Scientist: The target is a MepB family protein from Flavobacterium, and the starting design is a 66-residue minibinder.

Target sequence: MPTEKTVIDLLPKQLKVIKEAFYDSNKLKITQLTINAESKEYEACAFLLNNKKVVYRQAKITPTKSGQFVTIWKRNSAGITAPFDEEDDFDYFVITVINNEKIGQFIFPKTVLNAKGIISHNSKTGKRGMRVYAPSDAIFSKQAIQTQKWQADFFYVLTEENSAVMKSFRELF

Starting design: MKKLTEKEKKKAYKKLKELFKEAKNKGADPVDLKYAAEKIELFYNNPEADLEAFEEIASYIETLIE

Folding the sequences together gives this model.
């Protein structure tokens, strides 16, 4: 599949807003965009962000729970949904969360996804969906608190435009 | 996106009910369980139900089992 030169026209709606508001001013370029046929409600796509291979999603708030849900499957060679695998060619999951007017992104390295059992490794099956908890999300279960705690290390608030945060964010790519 | 045949939809429905039962047995939050139950019935009653709809609901319920 040849890479389209009309990246801006093909970008999922909210990802285009994020590119224009935060990526362009931080010299972060999206190239080699591939739009998923499925999980369009989660803006599912893959691309190169500068030099890093990204699996991209936007999570959705469920009406009944704090935190957000996102699908993280692919189709395997048999045409069946499967978790991503440690052998897959990517560097990060990038998961956008939007709550009211706050926009943030989780940047999960493959090594972290592996350690947390989110992707498949050593014959252990990963996950097809996950919950993400921004540090500001109200949560009430011990499992969700522990998940929020470890996820916080990989979360970047974009809308505050904090210079130290944005410097750390840029340096990931 | 391929619509499910009636036979495929019945099989998908049974799988979703199995996942729901497992989530309930694991002590999932009753609010999440109510939401999941509603999504399962909407899926089954939707003549346009497809494989993606099944996979989204299944993967949601699987997060309740974790």
């Amino acid at each position: 599949m040849p890479t389209e030169k009309t990246v801006i026209d093909l970008l999922p709606k909210q990802l285009k807003v994020i590119k224009e508001a935060f990526y362009d001013s931080n010299k972060l370029k999206i190239t080699q965009l591939t739009i998923n046929a499925e999980s369009k409600e989660y803006e599912a796509c893959a691309f190169l962000l500068n030099n890093k291979k990204v699996v991209y999603r936007q999570a959705k708030i469920t009406p009944t729970k704090s935190g957000q849900f996102v699908t993280i499957w692919k189709r395997n060679s048999a045409g069946i949904t499967a978790p991503f695998d440690e052998e897959d060619d990517f560097d990060y999951f990038v998961i956008t969360v939007i709550n009211n007017e706050k926009i943030g992104q989780f940047i999960f390295p493959k090594t972290v996804l592996n350690a947390k059992g989110i992707i498949s490794h050593n014959s252990k099956t990963g996950k097809r969906g996950m919950r993400v908890y921004a540090p500001s999300d109200a949560i009430f279960s011990k499992q969700a608190i522990q998940t929020q705690k470890w996820q916080a290390d990989f979360f970047y608030v974009l809308t505050e435009e904090n210079s130290a945060v944005m410097k750390s964010f840029r340096e990931l790519f | 996106m391929k619509k499910l045949t009636e036979k495929e939809k019945k099989k998908a429905y049974k799988k979703l009910k199995e996942l729901f039962k497992e989530a309930k047995n694991k002590g999932a939050d009753p609010v999440d369980l109510k939401y999941a139950a509603e999504k399962i019935e909407l899926f089954y009653n939707n003549p346009e139900a497809d494989l993606e709809a099944f996979e989204e609901i299944a993967s949601y319920i699987e997060t309740l089992i974790e």

How does the binder sit?

Colleague: All structures and binding effects here are computed predictions, not measurements. The binder's third helix supplies most of the interface. Its E52 and E56 lie near the target's acidic E38 and E41, E55 meets target W73, T81 and R128, and Y60 and T63 rest on target F69. From the second helix, D32 forms a salt bridge with target R131.

Scientist: What does a round with Y to W at position 60 and L to Y at position 64 do?

Colleague: Predicted binding is reduced. Binder Y60 had rested on target F69 and hydrogen-bonded to R131, which binder L64 only grazed. The larger rings may be hard to accommodate, but the variant has no reliable pose to show it. The starting design remains the parent, the best design so far.

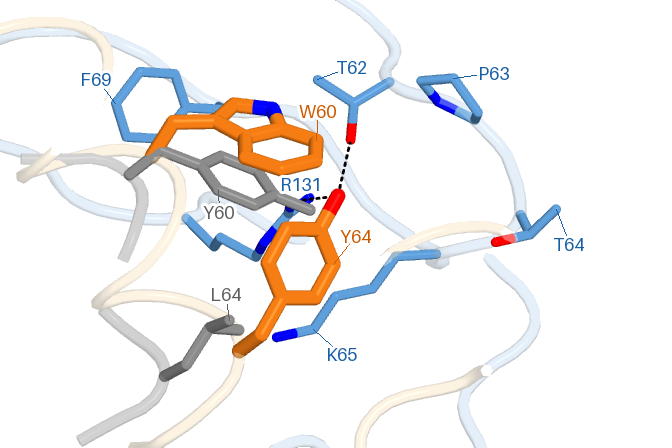
Y to W at position 60 and L to Y at position 64 near target F69 and R131, with old side chains gray, new ones orange and target residues blue. Throughout, dashed lines are the polar contacts of just the one model drawn; the discussion ignores those that don't recur across predictions.

Scientist: And T to D at position 63 with E to D at position 66?

Colleague: This is expected to be a much weaker binder. Binder T63 sat against target F69, M130 and R131, while binder E66 paired with target K127. The variant's placement is uncertain, though burying a carboxylate beside those nonpolar side chains could be costly.

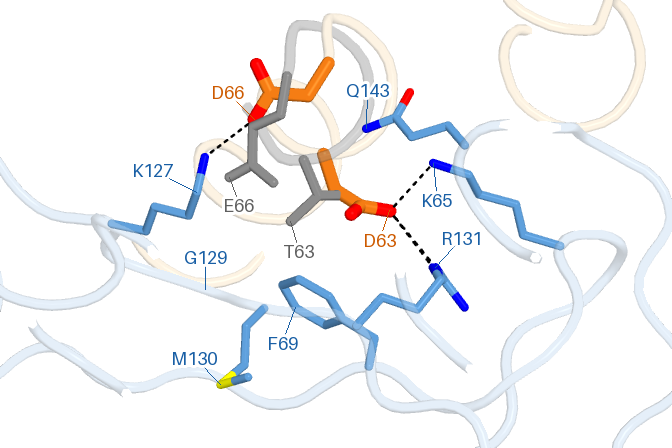
T to D at position 63 and E to D at position 66, with target F69, K127, M130 and R131.

Scientist: What about E to D at position 62 and E to N at position 66?

Colleague: Predicted binding is essentially unchanged, so the parent stays. Binder position 62 loses a marginal contact with target R128. Binder N66 gives up the salt bridge and only brushes target K127 and Q143, suggesting that this terminal charge pair is dispensable.

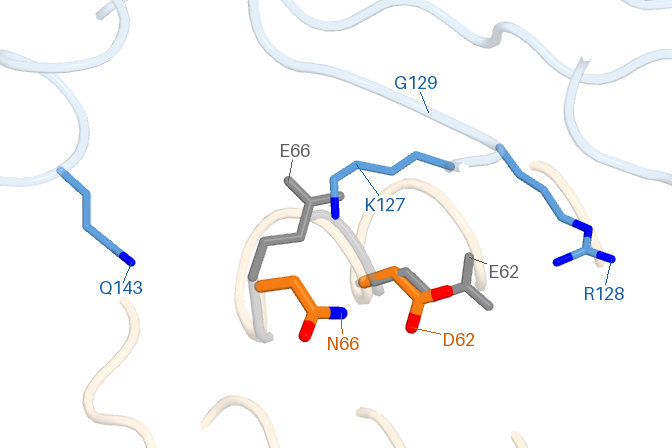
E to N at position 66 and E to D at position 62, with target K127, R128 and Q143.

Scientist: Y to N at position 35, together with E to D at position 55?

Colleague: The modelled interface holds about level, and neither substitution is kept. Binder N35 still touches target P63. Binder D55 keeps contact with target W73, T81 and R128, losing the hydrogen bond to T81 but adding a salt bridge to R75, which binder L51 now touches too. Gains and losses may cancel.

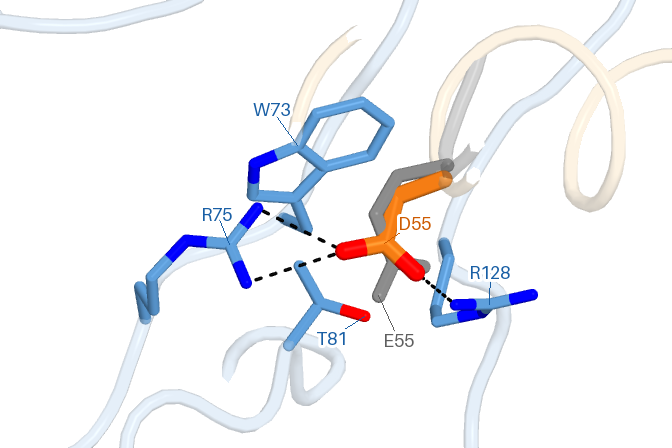
E to D at position 55 among target W73, R75, T81 and R128.

Scientist: How do L to A at position 64 and E to K at position 66 fare?

Colleague: They are predicted to diminish binding sharply, leaving no dependable pose. Lysine puts a positive charge where the binder had paired with target K127, and alanine may remove support within the binder's fold. Either could contribute.

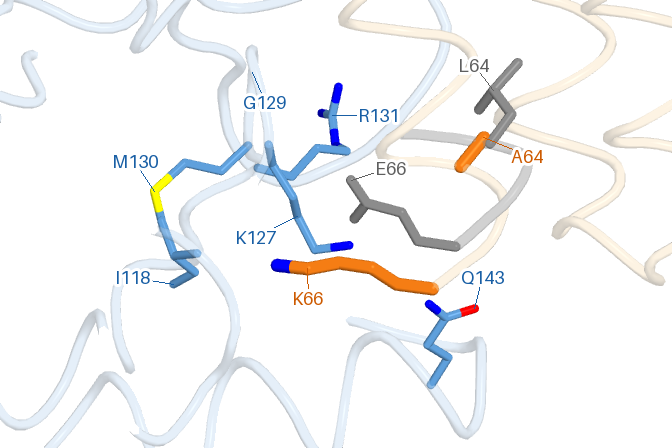
E to K at position 66 and L to A at position 64, with target K127, R131 and Q143.

Scientist: Take Y to Q at position 35 and E to P at position 66.

Colleague: That pair is expected to hurt badly. The parent's Y35 lay against target P63, and its E66 backbone hydrogen-bonded to target Q143. Proline might distort the binder's end, but without a trustworthy pose the cause stays open.

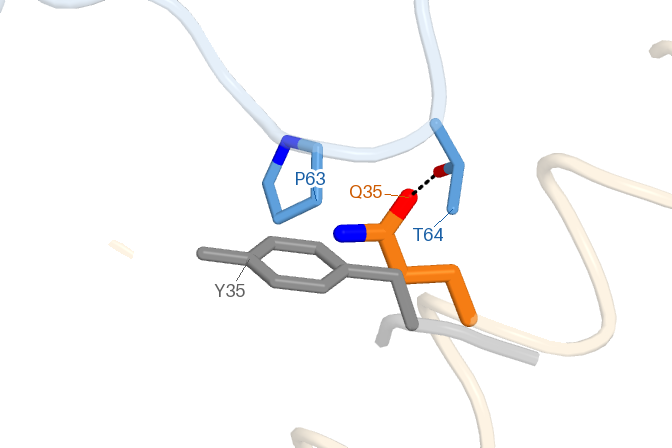
Y to Q at position 35 beside target P63 and T64.

Scientist: What happens with E to H at position 55?

Colleague: The modelled interface improves, and this becomes the parent. Binder H55 keeps the contact with target W73 and the hydrogen bond to T81, and lies against R128 in place of the salt bridge. Binder D32 also gains contact with target T64, and binder E56 with target W73. This site apparently values packing and hydrogen bonding without needing a negative charge.

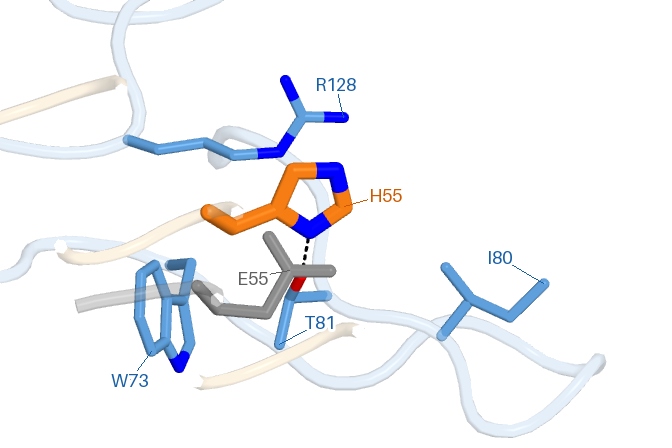
E to H at position 55 among target W73, T81 and R128.

Scientist: Then L to Y at position 51 and H to Y at position 55?

Colleague: Predicted binding is greatly reduced. Binder L51 had skimmed target I80, whereas Y51 finds no stable partner. Binder Y55 loses the contact with target W73 and the hydrogen bond to T81, and binder D32 loses its salt bridge to target R131. Tyrosine may be too bulky at 55, though this round doesn't isolate it.

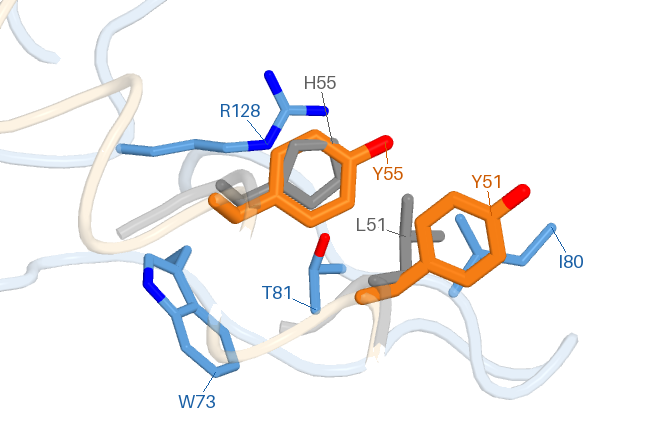
H to Y at position 55 and L to Y at position 51, with target W73, I80, T81 and R128.

Scientist: What of Y to A at position 35 with E to Y at position 66?

Colleague: The variant is expected to be a far weaker binder, and it cannot be placed reliably. Alanine removes the ring that covered target P63. Binder E66 only grazes target Q143 in this parent, so lost contacts there explain little.

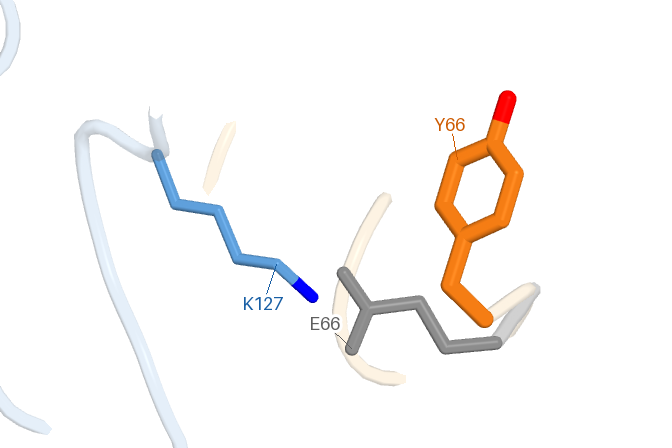
E to Y at position 66 near target K127, with the variant laid onto the parent's pose.

Scientist: And L to D at position 51 with Y to F at position 60?

Colleague: Together they are predicted to boost binding, and both carry forward. Binder D51 trades a faint contact with target I80 for a salt bridge to R75, despite the target's nearby E38. In the parent, Y60 no longer hydrogen-bonded to target R131, so its hydroxyl may have been expendable. Binder F60 keeps target F69 and adds P63, a fitting nonpolar setting. The credit cannot be divided.

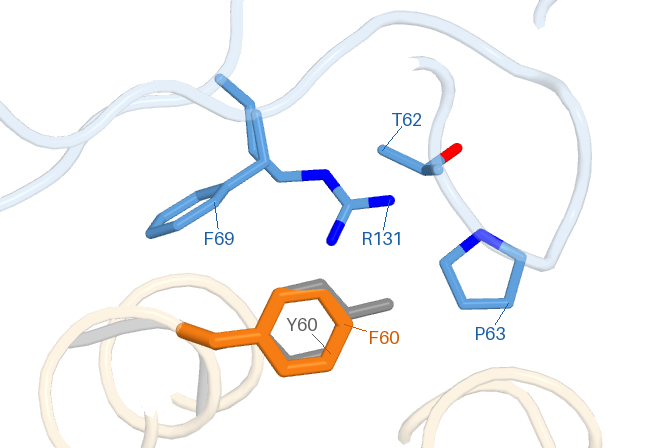
Y to F at position 60 near target P63, F69 and R131.

Scientist: How about M to G at position 1 and H to Q at position 55?

Colleague: Predicted binding is improved, giving a new parent. Binder G1 sheds methionine's packing against target E38 but keeps the backbone hydrogen bond. Binder Q55 retains target W73 and the hydrogen bond to T81, and reaches R128, which the parent's histidine had stopped contacting. A flexible amide may fit better, although either substitution could be responsible.

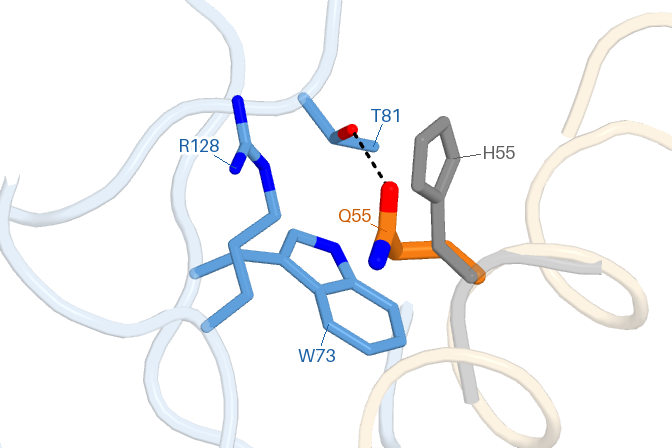
H to Q at position 55 among target W73, T81 and R128.

Scientist: Y to F at position 35 and T to R at position 63?

Colleague: The modelled interface deteriorates severely. Binder F35 touches target P63 just as tyrosine did. Binder R63 keeps threonine's neighbours and adds a hydrogen bond to the backbone of target G129, but brings its positive charge near target K127. Repulsion or crowding plausibly outweighs the added contact.

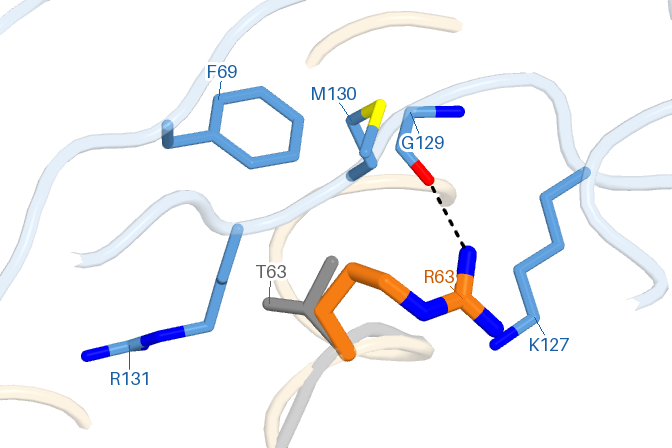
T to R at position 63 among target F69, K127, G129, M130 and R131.

Scientist: What follows from G to M at position 1 and T to Y at position 63?

Colleague: They are expected to hurt greatly, and no clear pose emerges. Earlier parents accommodated methionine at 1, so suspicion falls on tyrosine, which may not fit threonine's space against target F69, M130 and R131.

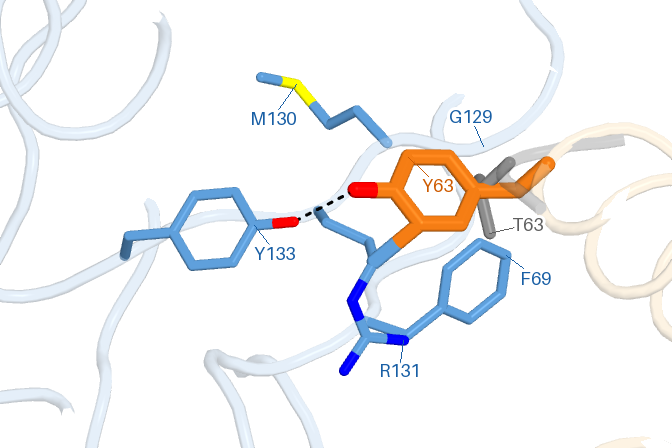
T to Y at position 63 near target F69, M130 and R131.

Scientist: Consider Q to R at position 55 with S to Y at position 59.

Colleague: Predicted binding is much reduced. Binder R55 pairs with target E38, but loses the hydrogen bond to T81 and approaches the positive R75. Binder Y59 extends beyond serine's contact with target R128 to T71, W73 and T81. New salt bridges form elsewhere, while binder G1, D29 and V31 lose contacts, suggesting that the added bulk shifts the binder.

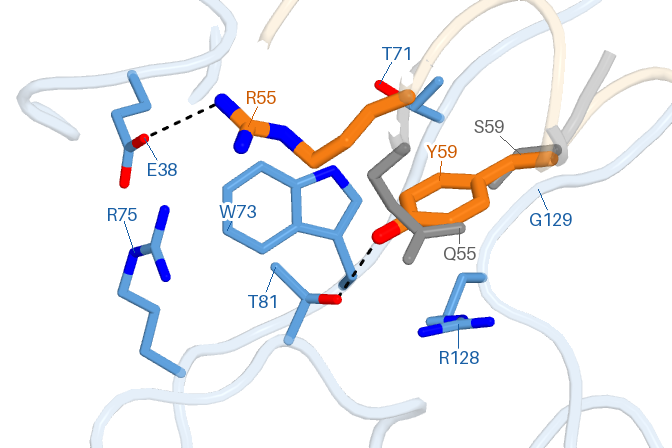
S to Y at position 59 and Q to R at position 55, with target E38, W73, R75, T81 and R128.

Scientist: Binder E52 sits near the target's E38. What does E to H at position 52 do?

Colleague: It is expected to make a weaker binder. Histidine removes the like-charge pairing and still touches target E38 and W73, but its hydrogen bond goes to the backbone of E38 instead of S39. The bond to S39 may matter more than the repulsion.

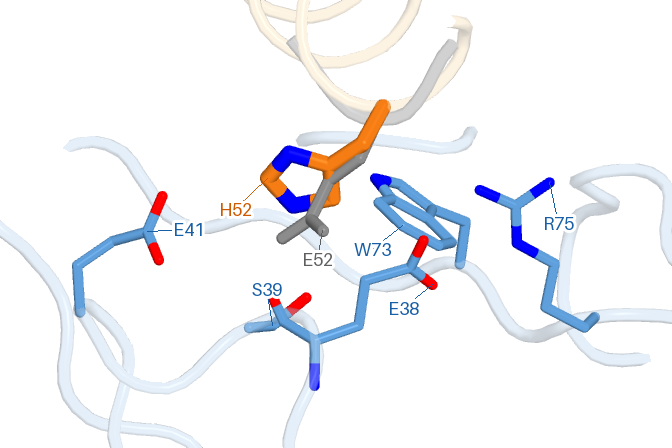
E to H at position 52 beside target E38, S39 and W73.

Scientist: And D to L at position 32 with E to F at position 52?

Colleague: The modelled interface deteriorates sharply. Binder L32 touches target P63 and T64 but cannot form the salt bridge to R131. Binder F52 lies against target E38, S39 and W73 without the hydrogen bond. Nonpolar contact seems a poor replacement for these polar links.

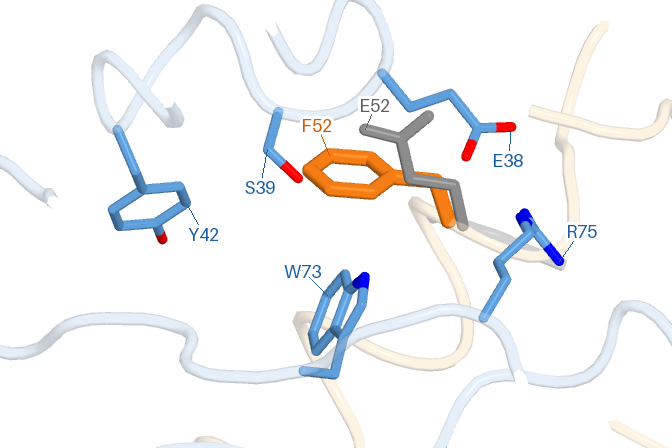
E to F at position 52 beside target E38, S39 and W73.

Scientist: What about E to L at position 56?

Colleague: It is predicted to diminish binding greatly. Leucine removes a charge near target E41 and still touches Y42, but loses the hydrogen bond to Y42 and the contact with W73. Other losses include binder D32's salt bridge to target R131, so the glutamate may help position the whole binder.

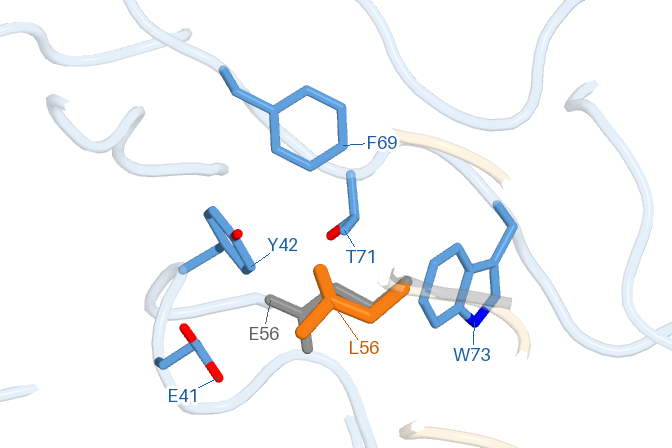
E to L at position 56 near target E41, Y42 and W73.

Scientist: Which design comes out best overall?

Colleague: The parent carrying M to G at position 1, L to D at position 51, E to Q at position 55 and Y to F at position 60. It is expected to be a much stronger binder than the start, and its interface is modelled with confidence.

Final design: GKKLTEKEKKKAYKKLKELFKEAKNKGADPVDLKYAAEKIELFYNNPEADDEAFQEIASFIETLIE

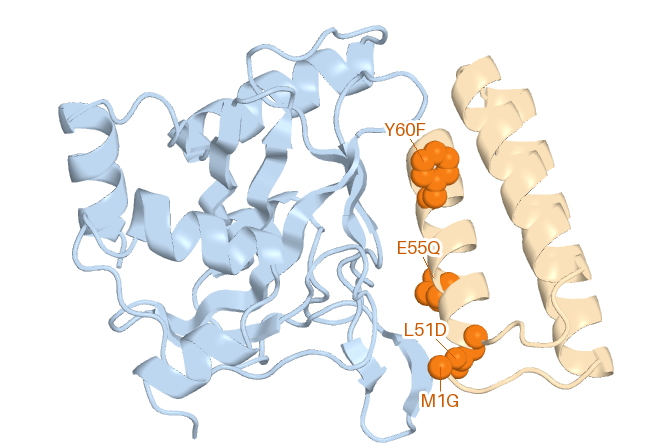
The final complex, with the target pale blue, the binder pale orange and side chains that differ from the start as orange spheres.

Scientist: So what does this target want from a binder?

Colleague: The predictions favor a third helix with a polar stretch followed by compact packing. They favor glutamates at 52 and 56, hydrogen-bonding to the target's S39 backbone and Y42, and a medium-sized polar residue such as glutamine at 55, against target W73, T81 and R128. An aspartate at 51 facing target R75 and a phenylalanine at 60 on target P63 and F69 are favored as a pair. A small, uncharged threonine at 63 appears to suit target F69, M130 and R131, while the second helix supplies D32 for the salt bridge to that arginine.

They argue against charge or bulk at binder position 63, tyrosine or arginine at 55, and hydrophobic replacements for the acids at 32, 52 and 56, though much of that evidence comes from paired substitutions. In these models, an acid near another acid can be worth keeping when it makes a well-placed hydrogen bond.